Substitutions in a nanobody designed against endoribonuclease L-PSP

The starting design was a 112-residue nanobody seated against the helices and neighbouring loops of its target, endoribonuclease L-PSP from Agaricomycetes. All structures were computed, and every verdict on binding is a prediction from scoring a modelled interface, not a measurement.

Target sequence: MASVQKINSDENPKHTHILSHATKVPGLIFLSGQTPVGQDGKVVAGGIKEHTAQCITNLGNVLKAAGSSWENVVKVNVYLKNMDDFGSMNEVYEKLLPAPKPARTCIQAAKLPNDVDVEIEAIAAY

Starting nanobody: EVQLVESGGGLVQAGGSLRLSCVASGIIDSDDALAWYRQPPGNERDWVATILNGGSVYADSVKGRFTVSRDNAKNTLYLQMNSLEPEDTATYYCWDRNKSIWGQGTLVTVSS

Computed backbone of the complex, before any changes:
């Protein structure tokens, strides 16, 4: 049977009644999607660029708690409320993620939790 | 516990420059996302810039005029503001995005 660890970062809001921030198995870490909330659980002020930066920061917190880093991320899924935000999201994504970039999918979702404009999830190695 | 203190604000003529500093009272993790926000009089806080992983991103209203940087040895975040306009008048706050810690702010007034 595969070993499974449930990981949560103290730097992000926890919802342990329904999810862990990440699950870690041999070789891989699966991260829950992060919305652009701060530590208090509220969406940070601003638009898509600030919200993208916050999602990236929140995933970074979970990666650190799981013993990994952005350099070890192998796949990212980006979910946008509105694909018109693709360019602005990419501007932030390009500058804030280390090169070389992981594999990625980006889609427009019908609706995201709390009607946010962006949610990002990742899979990492370690 | 880390506390953030901004300085370098003041009165400046339009077209001028200022450099703001934000000094942490403790050690900031070198991988924390640090940001500048500003609150114009009578308005809500607006995002200005974020620095993370050696990259910097800016709000459209300041792109090309403002530069964010950090000096980890001095636990200091900087905001270099060039070509200032009257609409840049605001109280400027620094913020550790990972820890949700705000500074107290420093006032910048740009007169025409």

Residues are numbered sequentially along each chain, without an antibody scheme, and all substitutions were made in the nanobody. In CDR1, D29 formed a salt bridge with target K64, and A33 rested on target T57. In CDR2, L52 lay against target L96, N53 hydrogen-bonded to that leucine's backbone, and V57 covered target V92, K95 and L96. In CDR3, R97 lay across target Q54 and T57 and hydrogen-bonded to the glutamine, N98 hydrogen-bonded to target N61, and S100 met target Q39.

The framework also took part. Y37 hydrogen-bonded to target E50, W47 leaned on target K49 and E50, and D60 and K63 formed salt bridges with target K49 and E91, respectively. Each round modified the best design so far, called the incumbent, and was judged against it.

1. The first substitution, N to M at position 53, reduced predicted binding. N53 had hydrogen-bonded to the backbone of target L96, which a methionine side chain is poorly equipped to do. Losing that bond is a plausible cause, but the variant could not be placed reliably enough to show its contacts.

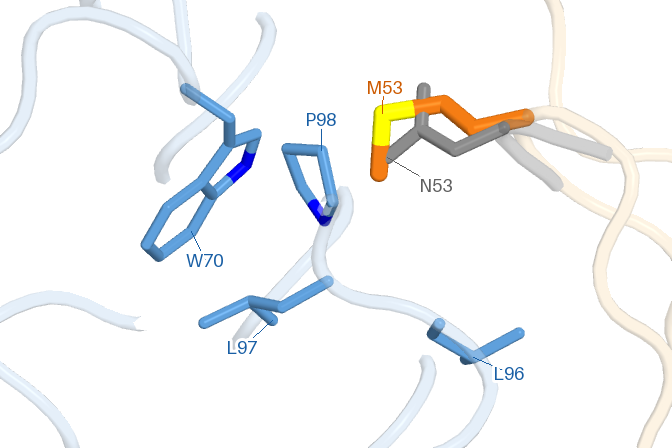
N to M at position 53 near target W70, L96, L97 and P98, with the old side chain gray, the new one orange and target residues blue. In every panel, a dashed line is a polar contact in that particular model; a bond that most other predictions lack is treated as absent in the text.

2. With S to T at position 56, predicted binding was essentially unchanged. Both residues only grazed target K95 and L96, so threonine's extra methyl group apparently had little to engage at this edge of CDR2. The starting design remained the incumbent.

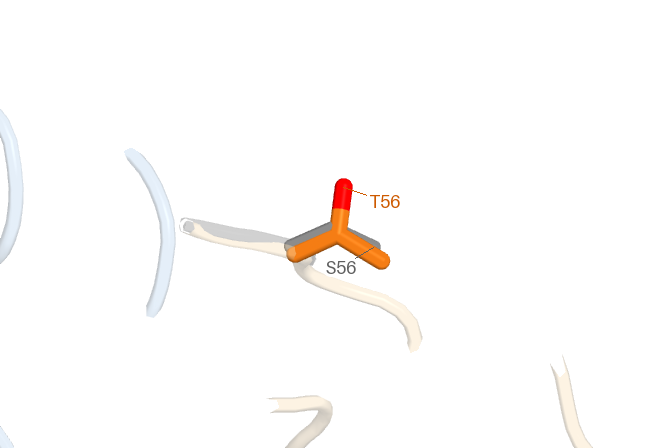
S to T at position 56, with no target residue near enough to draw.

3. Combining A to G at position 33 with S to T at position 56 gave a better predicted binder. A33 had rested on target T57, whereas G33 made no lasting contact, and position 56 stayed peripheral. Since T56 alone had been neutral, the glycine probably mattered, by itself or together with the threonine. The contacts do not explain the gain, though removing a methyl group may have let nearby residues settle differently. Both substitutions were carried forward, and in this new incumbent R97 formed a salt bridge with target E50 and S100 hydrogen-bonded to the backbone of target Q39.

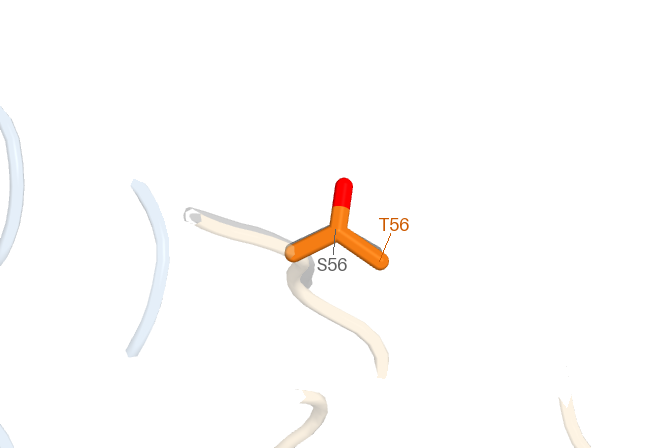
S to T at position 56, one of this round's substitutions, with no target residue within drawing distance.

4. A variant carrying N to M at position 53 and R to H at position 97 ranked worse. M53 exchanged the hydrogen bond to the backbone of target L96 for nonpolar contact with target W70 and P98. H97 still engaged target Q54 and T57, but its link to target E50 became a hydrogen bond in place of a salt bridge. Histidine is mostly uncharged at neutral pH and may be a weaker partner for glutamate, although either substitution could have caused the decline.

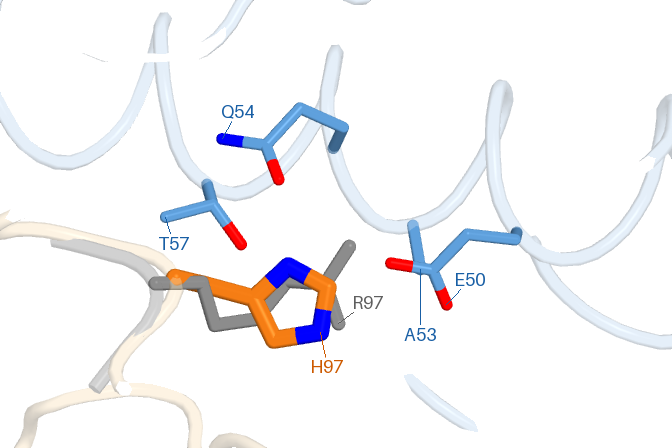
R to H at position 97 beside target E50, A53, Q54 and T57.

5. Pairing N to M at position 53 with S to T at position 100 greatly reduced predicted binding. The original residues had hydrogen-bonded to the target backbone at L96 and Q39, respectively. No dependable arrangement emerged for the variant, so the fate of those bonds was unknown.

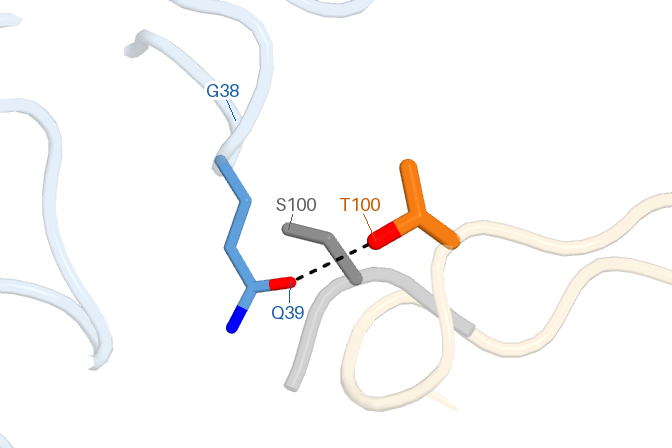
S to T at position 100 beside target G38 and Q39.

6. G to A at position 55, together with R to H at position 97, came out behind in the prediction. Where G55 had only brushed target K95 and L96, alanine pressed against the leucine, and nanobody N53 lost its bond to that residue's backbone. H97 lay against target A53, Q54 and T57 without the salt bridge to target E50. The added packing, which included nanobody S100 on target G38, apparently did not repay the lost polar interactions.

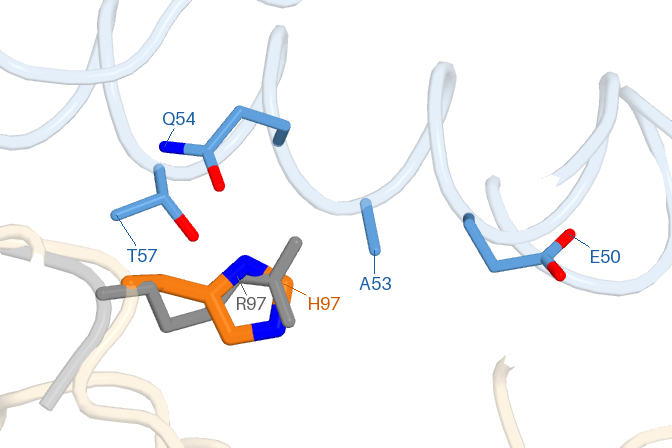
R to H at position 97, shown with target E50, A53, Q54 and T57.

7. On its own, G to A at position 55 was far inferior by the score. Glycine had made little contact with target K95 and L96, but it permits tight turns and may have helped CDR2 hold its shape. The variant's placement was uncertain, and contacts cannot explain why the penalty exceeded that of round 6.

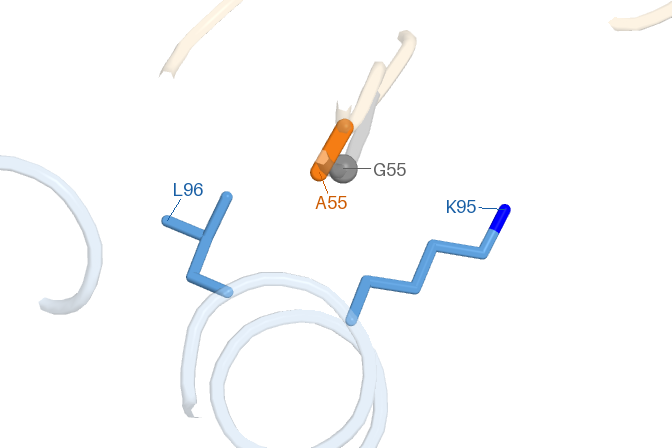
G to A at position 55 near target K95 and L96.

8. N to M at position 53 and Y to K at position 58 produced a much poorer predicted binder. M53 touched target W70 instead of bonding to the backbone of target L96. K58, like the tyrosine, scarcely reached target K49, but it brought a like charge near that lysine. Elsewhere, nanobody S100 lost its packing against target Q39, and nanobody K63 was no longer close to target K49. Any relief of repulsion from the latter change was evidently outweighed.

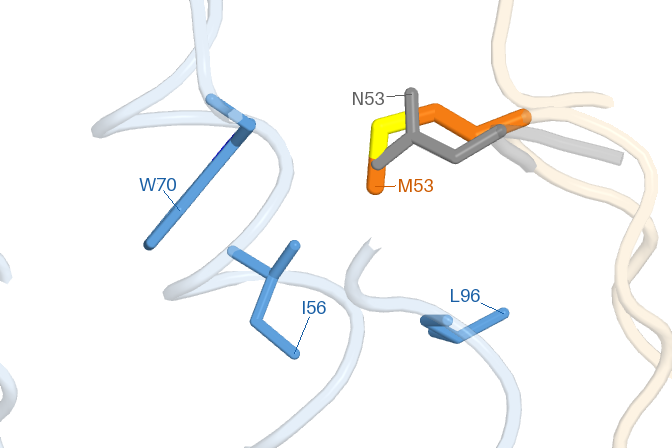
N to M at position 53 with target I56, W70 and L96.

9. The design with R to H at position 97 and S to T at position 100 ranked far worse. H97 hydrogen-bonded to target Q54 and stayed against target T57, but lacked the salt bridge to target E50. T100 preserved the bond to the backbone of target Q39 while its packing shifted to target G38. The missing charge pair is a likely contributor, though neither substitution was tested alone.

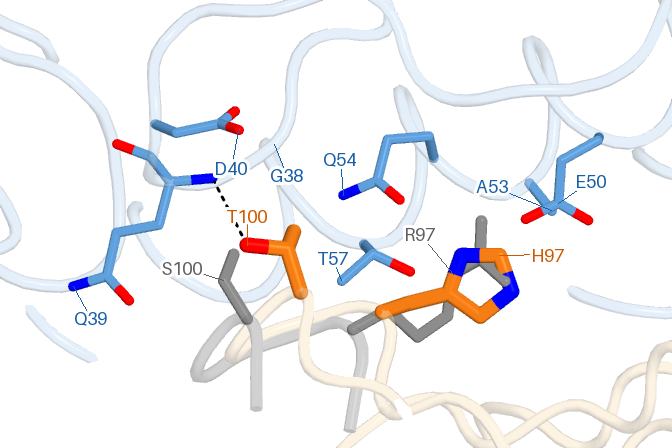
R to H at position 97 and S to T at position 100, with target G38, Q39, D40, E50, A53, Q54 and T57.

10. When G to A at position 55 accompanied S to T at position 100, predicted binding was reduced. T100 reproduced serine's contacts with target Q39, A55 settled on target L96, and nanobody W95 gained contact with target V44. As in round 6, however, nanobody N53 lost its bond to the target backbone. The recurrence suggests that a side chain at position 55 disturbed this part of CDR2.

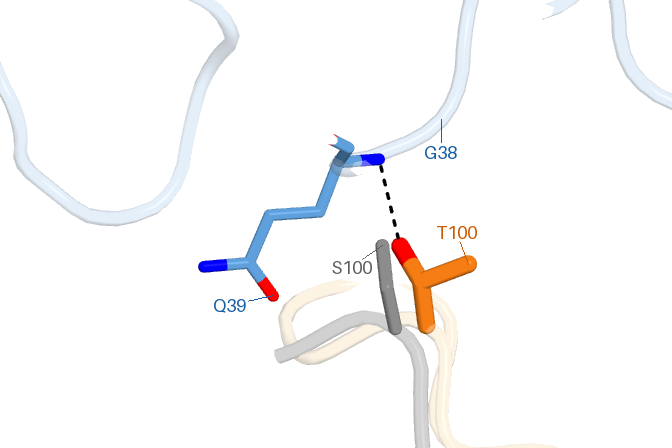
S to T at position 100 next to target G38 and Q39.

11. V to I at position 57 with S to P at position 100 came out far behind in the prediction. V57 had fitted against target V92, K95 and L96, where the larger isoleucine might have been crowded. Proline restricts the backbone and lacks the hydrogen-bond donors of serine, which had bonded to target Q39. Without a trustworthy model of the complex, both explanations remained conjecture.

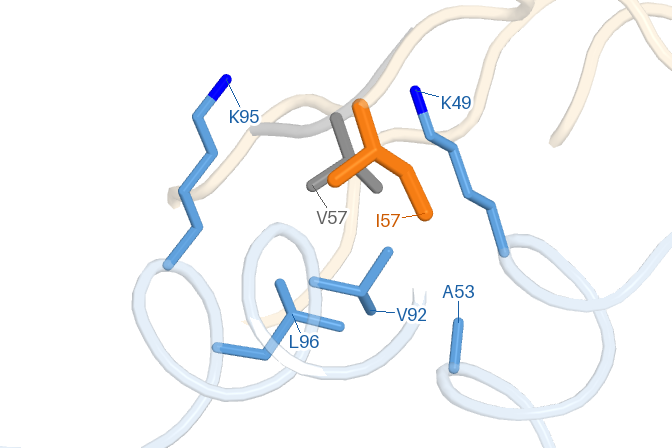
V to I at position 57 among target K49, A53, V92, K95 and L96.

12. After D to N at position 31 and T to D at position 56, the design was far inferior by the score. In the incumbent, D31 of CDR1 formed a salt bridge with target K64, which neutral asparagine cannot preserve. D56 introduced a charge where threonine had only skirted target K95 and L96. The variant found no convincing position on the target, leaving its new contacts unknown.

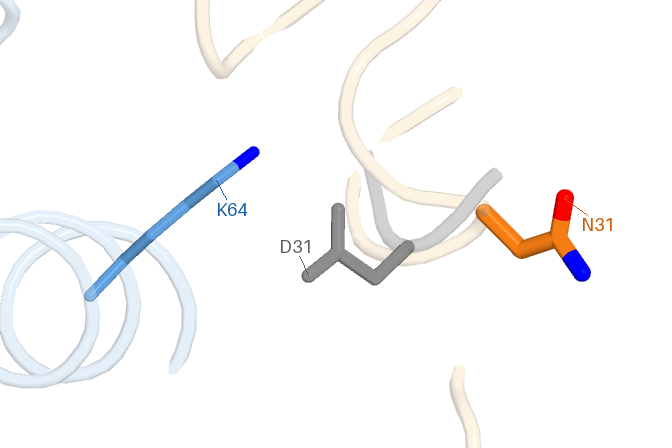
D to N at position 31 near target K64, with the variant laid onto the incumbent's pose.

13. L to Q at position 52 and T to S at position 56 yielded a poorer predicted binder. L52 had covered the hydrophobic target residues I56 and L96, whereas Q52 hydrogen-bonded to target T57. Nanobody V57 also lost contact with target L96, and S56 only brushed target K95. Serine and threonine had been interchangeable in round 2, so the loss of hydrophobic packing is the likelier explanation.

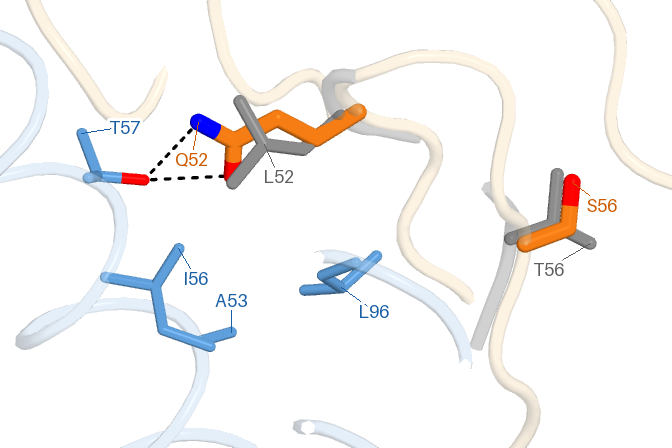
L to Q at position 52 and T to S at position 56, with target A53, I56, T57 and L96.

14. The single substitution G to S at position 55 sharply reduced predicted binding. Glycine's slight contact with target K95 and L96 could not be compared with serine's, because the new complex was too uncertain. A small polar side chain had now fared poorly, as had a small nonpolar one, suggesting a need for glycine's compactness or backbone freedom.

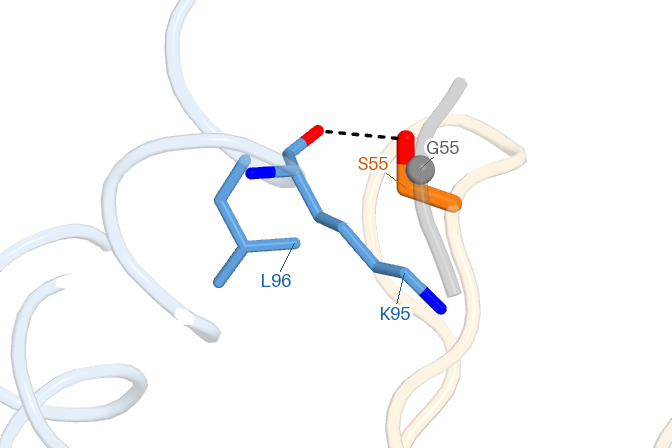
G to S at position 55 near target K95 and L96.

15. With R to S at position 97 and S to L at position 100, the nanobody ranked far worse. Serine has neither the reach nor the charge to replace arginine's salt bridge with target E50, and leucine put a bulky nonpolar group where S100 had bonded to the backbone of target Q39. Either could have mattered, but no reliable structure was obtained to check.

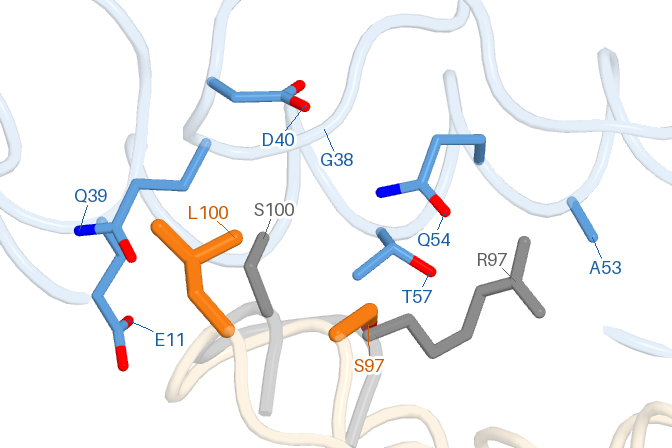
R to S at position 97 and S to L at position 100, laid onto the incumbent's pose, with target E11, G38, Q39, D40, A53, Q54 and T57.

16. R to K at position 97 came out far ahead in the prediction. Lysine kept the salt bridge with target E50, the hydrogen bond to target Q54 and the contact with target T57. It added packing against target A53 and Q54, along with a backbone hydrogen bond to the glutamine. Nearby, nanobody W95 came to rest on target V44 and Q54. The slimmer side chain probably let CDR3 sit more snugly against the helix while retaining the positive charge. This variant became the incumbent.

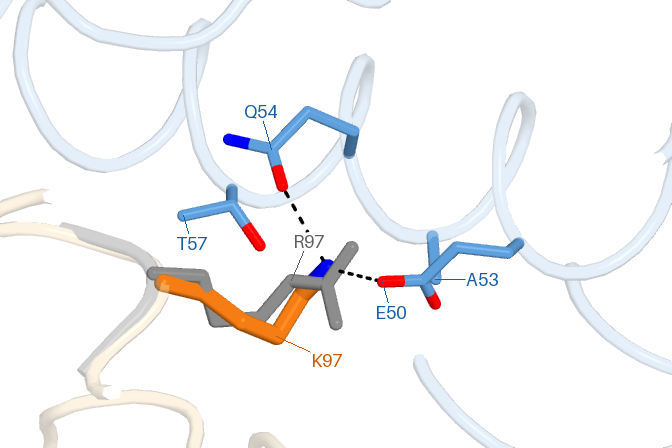
R to K at position 97 beside target E50, A53, Q54 and T57.

17. K to R at position 97, combined with N to A at position 98, gave a much poorer predicted binder. Arginine retained the salt bridge but not the backbone hydrogen bond to target Q54. N98 had lain on target T57 and hydrogen-bonded to target N61, while alanine made only glancing contacts. Also lost were the packing of nanobody Y37 on target A45, that of nanobody L52 on target T57, and the bond from nanobody T50 to target E50. Undoing round 16 could by itself account for a large decline, so the cost of A98 was unclear.

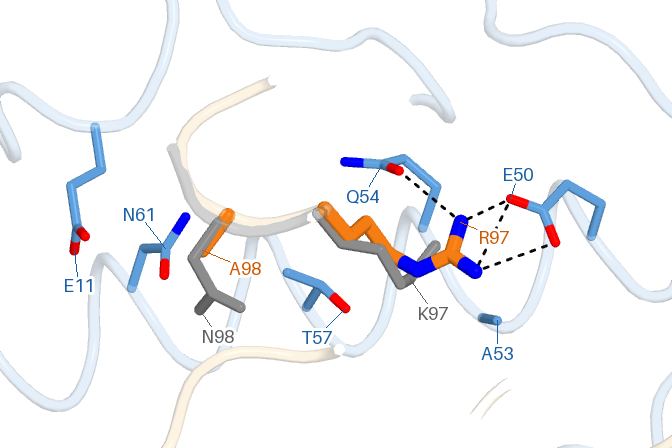
K to R at position 97 and N to A at position 98, with target E11, E50, A53, Q54, T57 and N61.

18. T to K at position 56 and W to R at position 95 left the design far inferior by the score. K56 remained at the margin, near target K95 and L96. R95 hydrogen-bonded to target Q54 but gave up tryptophan's packing against target V44 and Q54, and nanobody Y37 lost its bond to the backbone of target A45. The broad aromatic ring probably suited this patch better, although repulsion between nanobody K56 and target K95 could also have contributed.

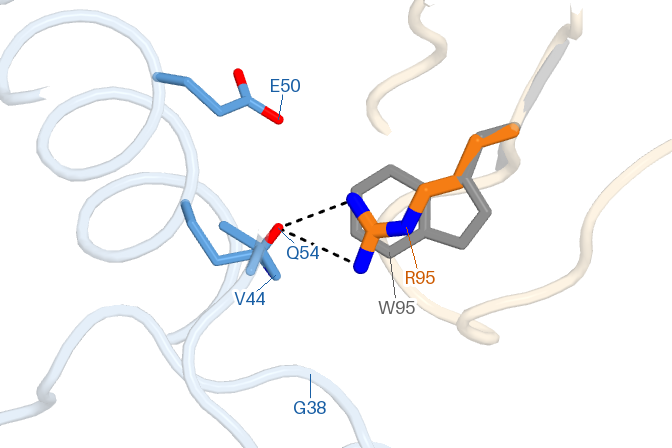
W to R at position 95 with target G38, V44, E50 and Q54.

19. Following A to Y at position 35 and G to V at position 55, predicted binding was greatly reduced. A35 had just reached target E50, and G55 had lain at the fringe of target K95 and L96. The variant could not be positioned with confidence. Tyrosine may have crowded the interface, but the earlier results at position 55 make valine a sufficient suspect.

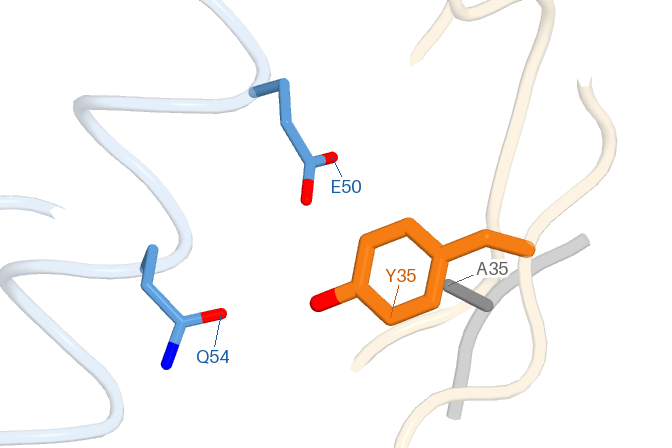
A to Y at position 35 near target E50 and Q54.

The best design overall was the incumbent from round 16, which ranked far better than the start. It carried A to G at position 33, S to T at position 56 and R to K at position 97.

Final nanobody: EVQLVESGGGLVQAGGSLRLSCVASGIIDSDDGLAWYRQPPGNERDWVATILNGGTVYADSVKGRFTVSRDNAKNTLYLQMNSLEPEDTATYYCWDKNKSIWGQGTLVTVSS

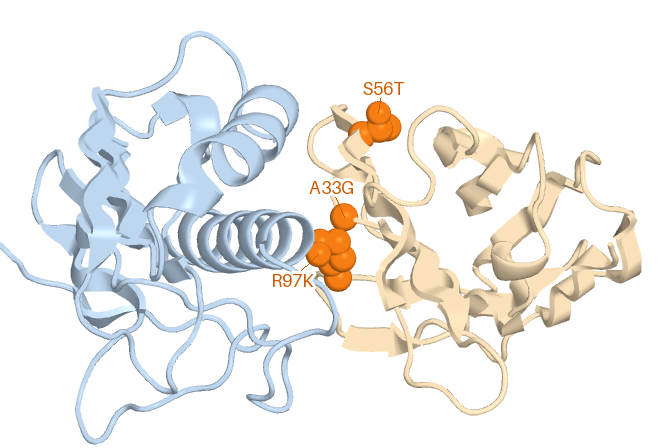
The whole final complex, with the target pale blue, the nanobody pale orange and the side chains that differ from the start as orange spheres.

In this confidently modelled complex, the interface centred on the target helix bearing E50, A53, Q54 and T57. There the predictions favor a slender, positively charged side chain at nanobody position 97, with lysine well ahead of arginine. They also favor glycine at position 33, at least alongside T56. In CDR2, they favor glycine at position 55, an asparagine at position 53 to bond with the target backbone, and hydrophobic L52 and V57 around target L96.

Paired substitutions give less direct support for keeping aromatic W95 against target V44 and Q54, polar N98 beside target N61, small polar S100 beside target Q39, and acidic CDR1 residues near target K64. The evidence for L52 and V57 is similarly indirect. Nanobody Y37, W47 and T50 around target E50, and the salt bridges made by nanobody D29, D60 and K63, also carried the modelled interface but were never varied.

The predictions disfavor adding a side chain at position 55 or placing methionine at position 53, and every variant that gave up the positive charge at position 97 ranked worse. Overall, they favor closer packing that preserves the existing salt bridges and backbone hydrogen bonds over new contacts gained at their expense.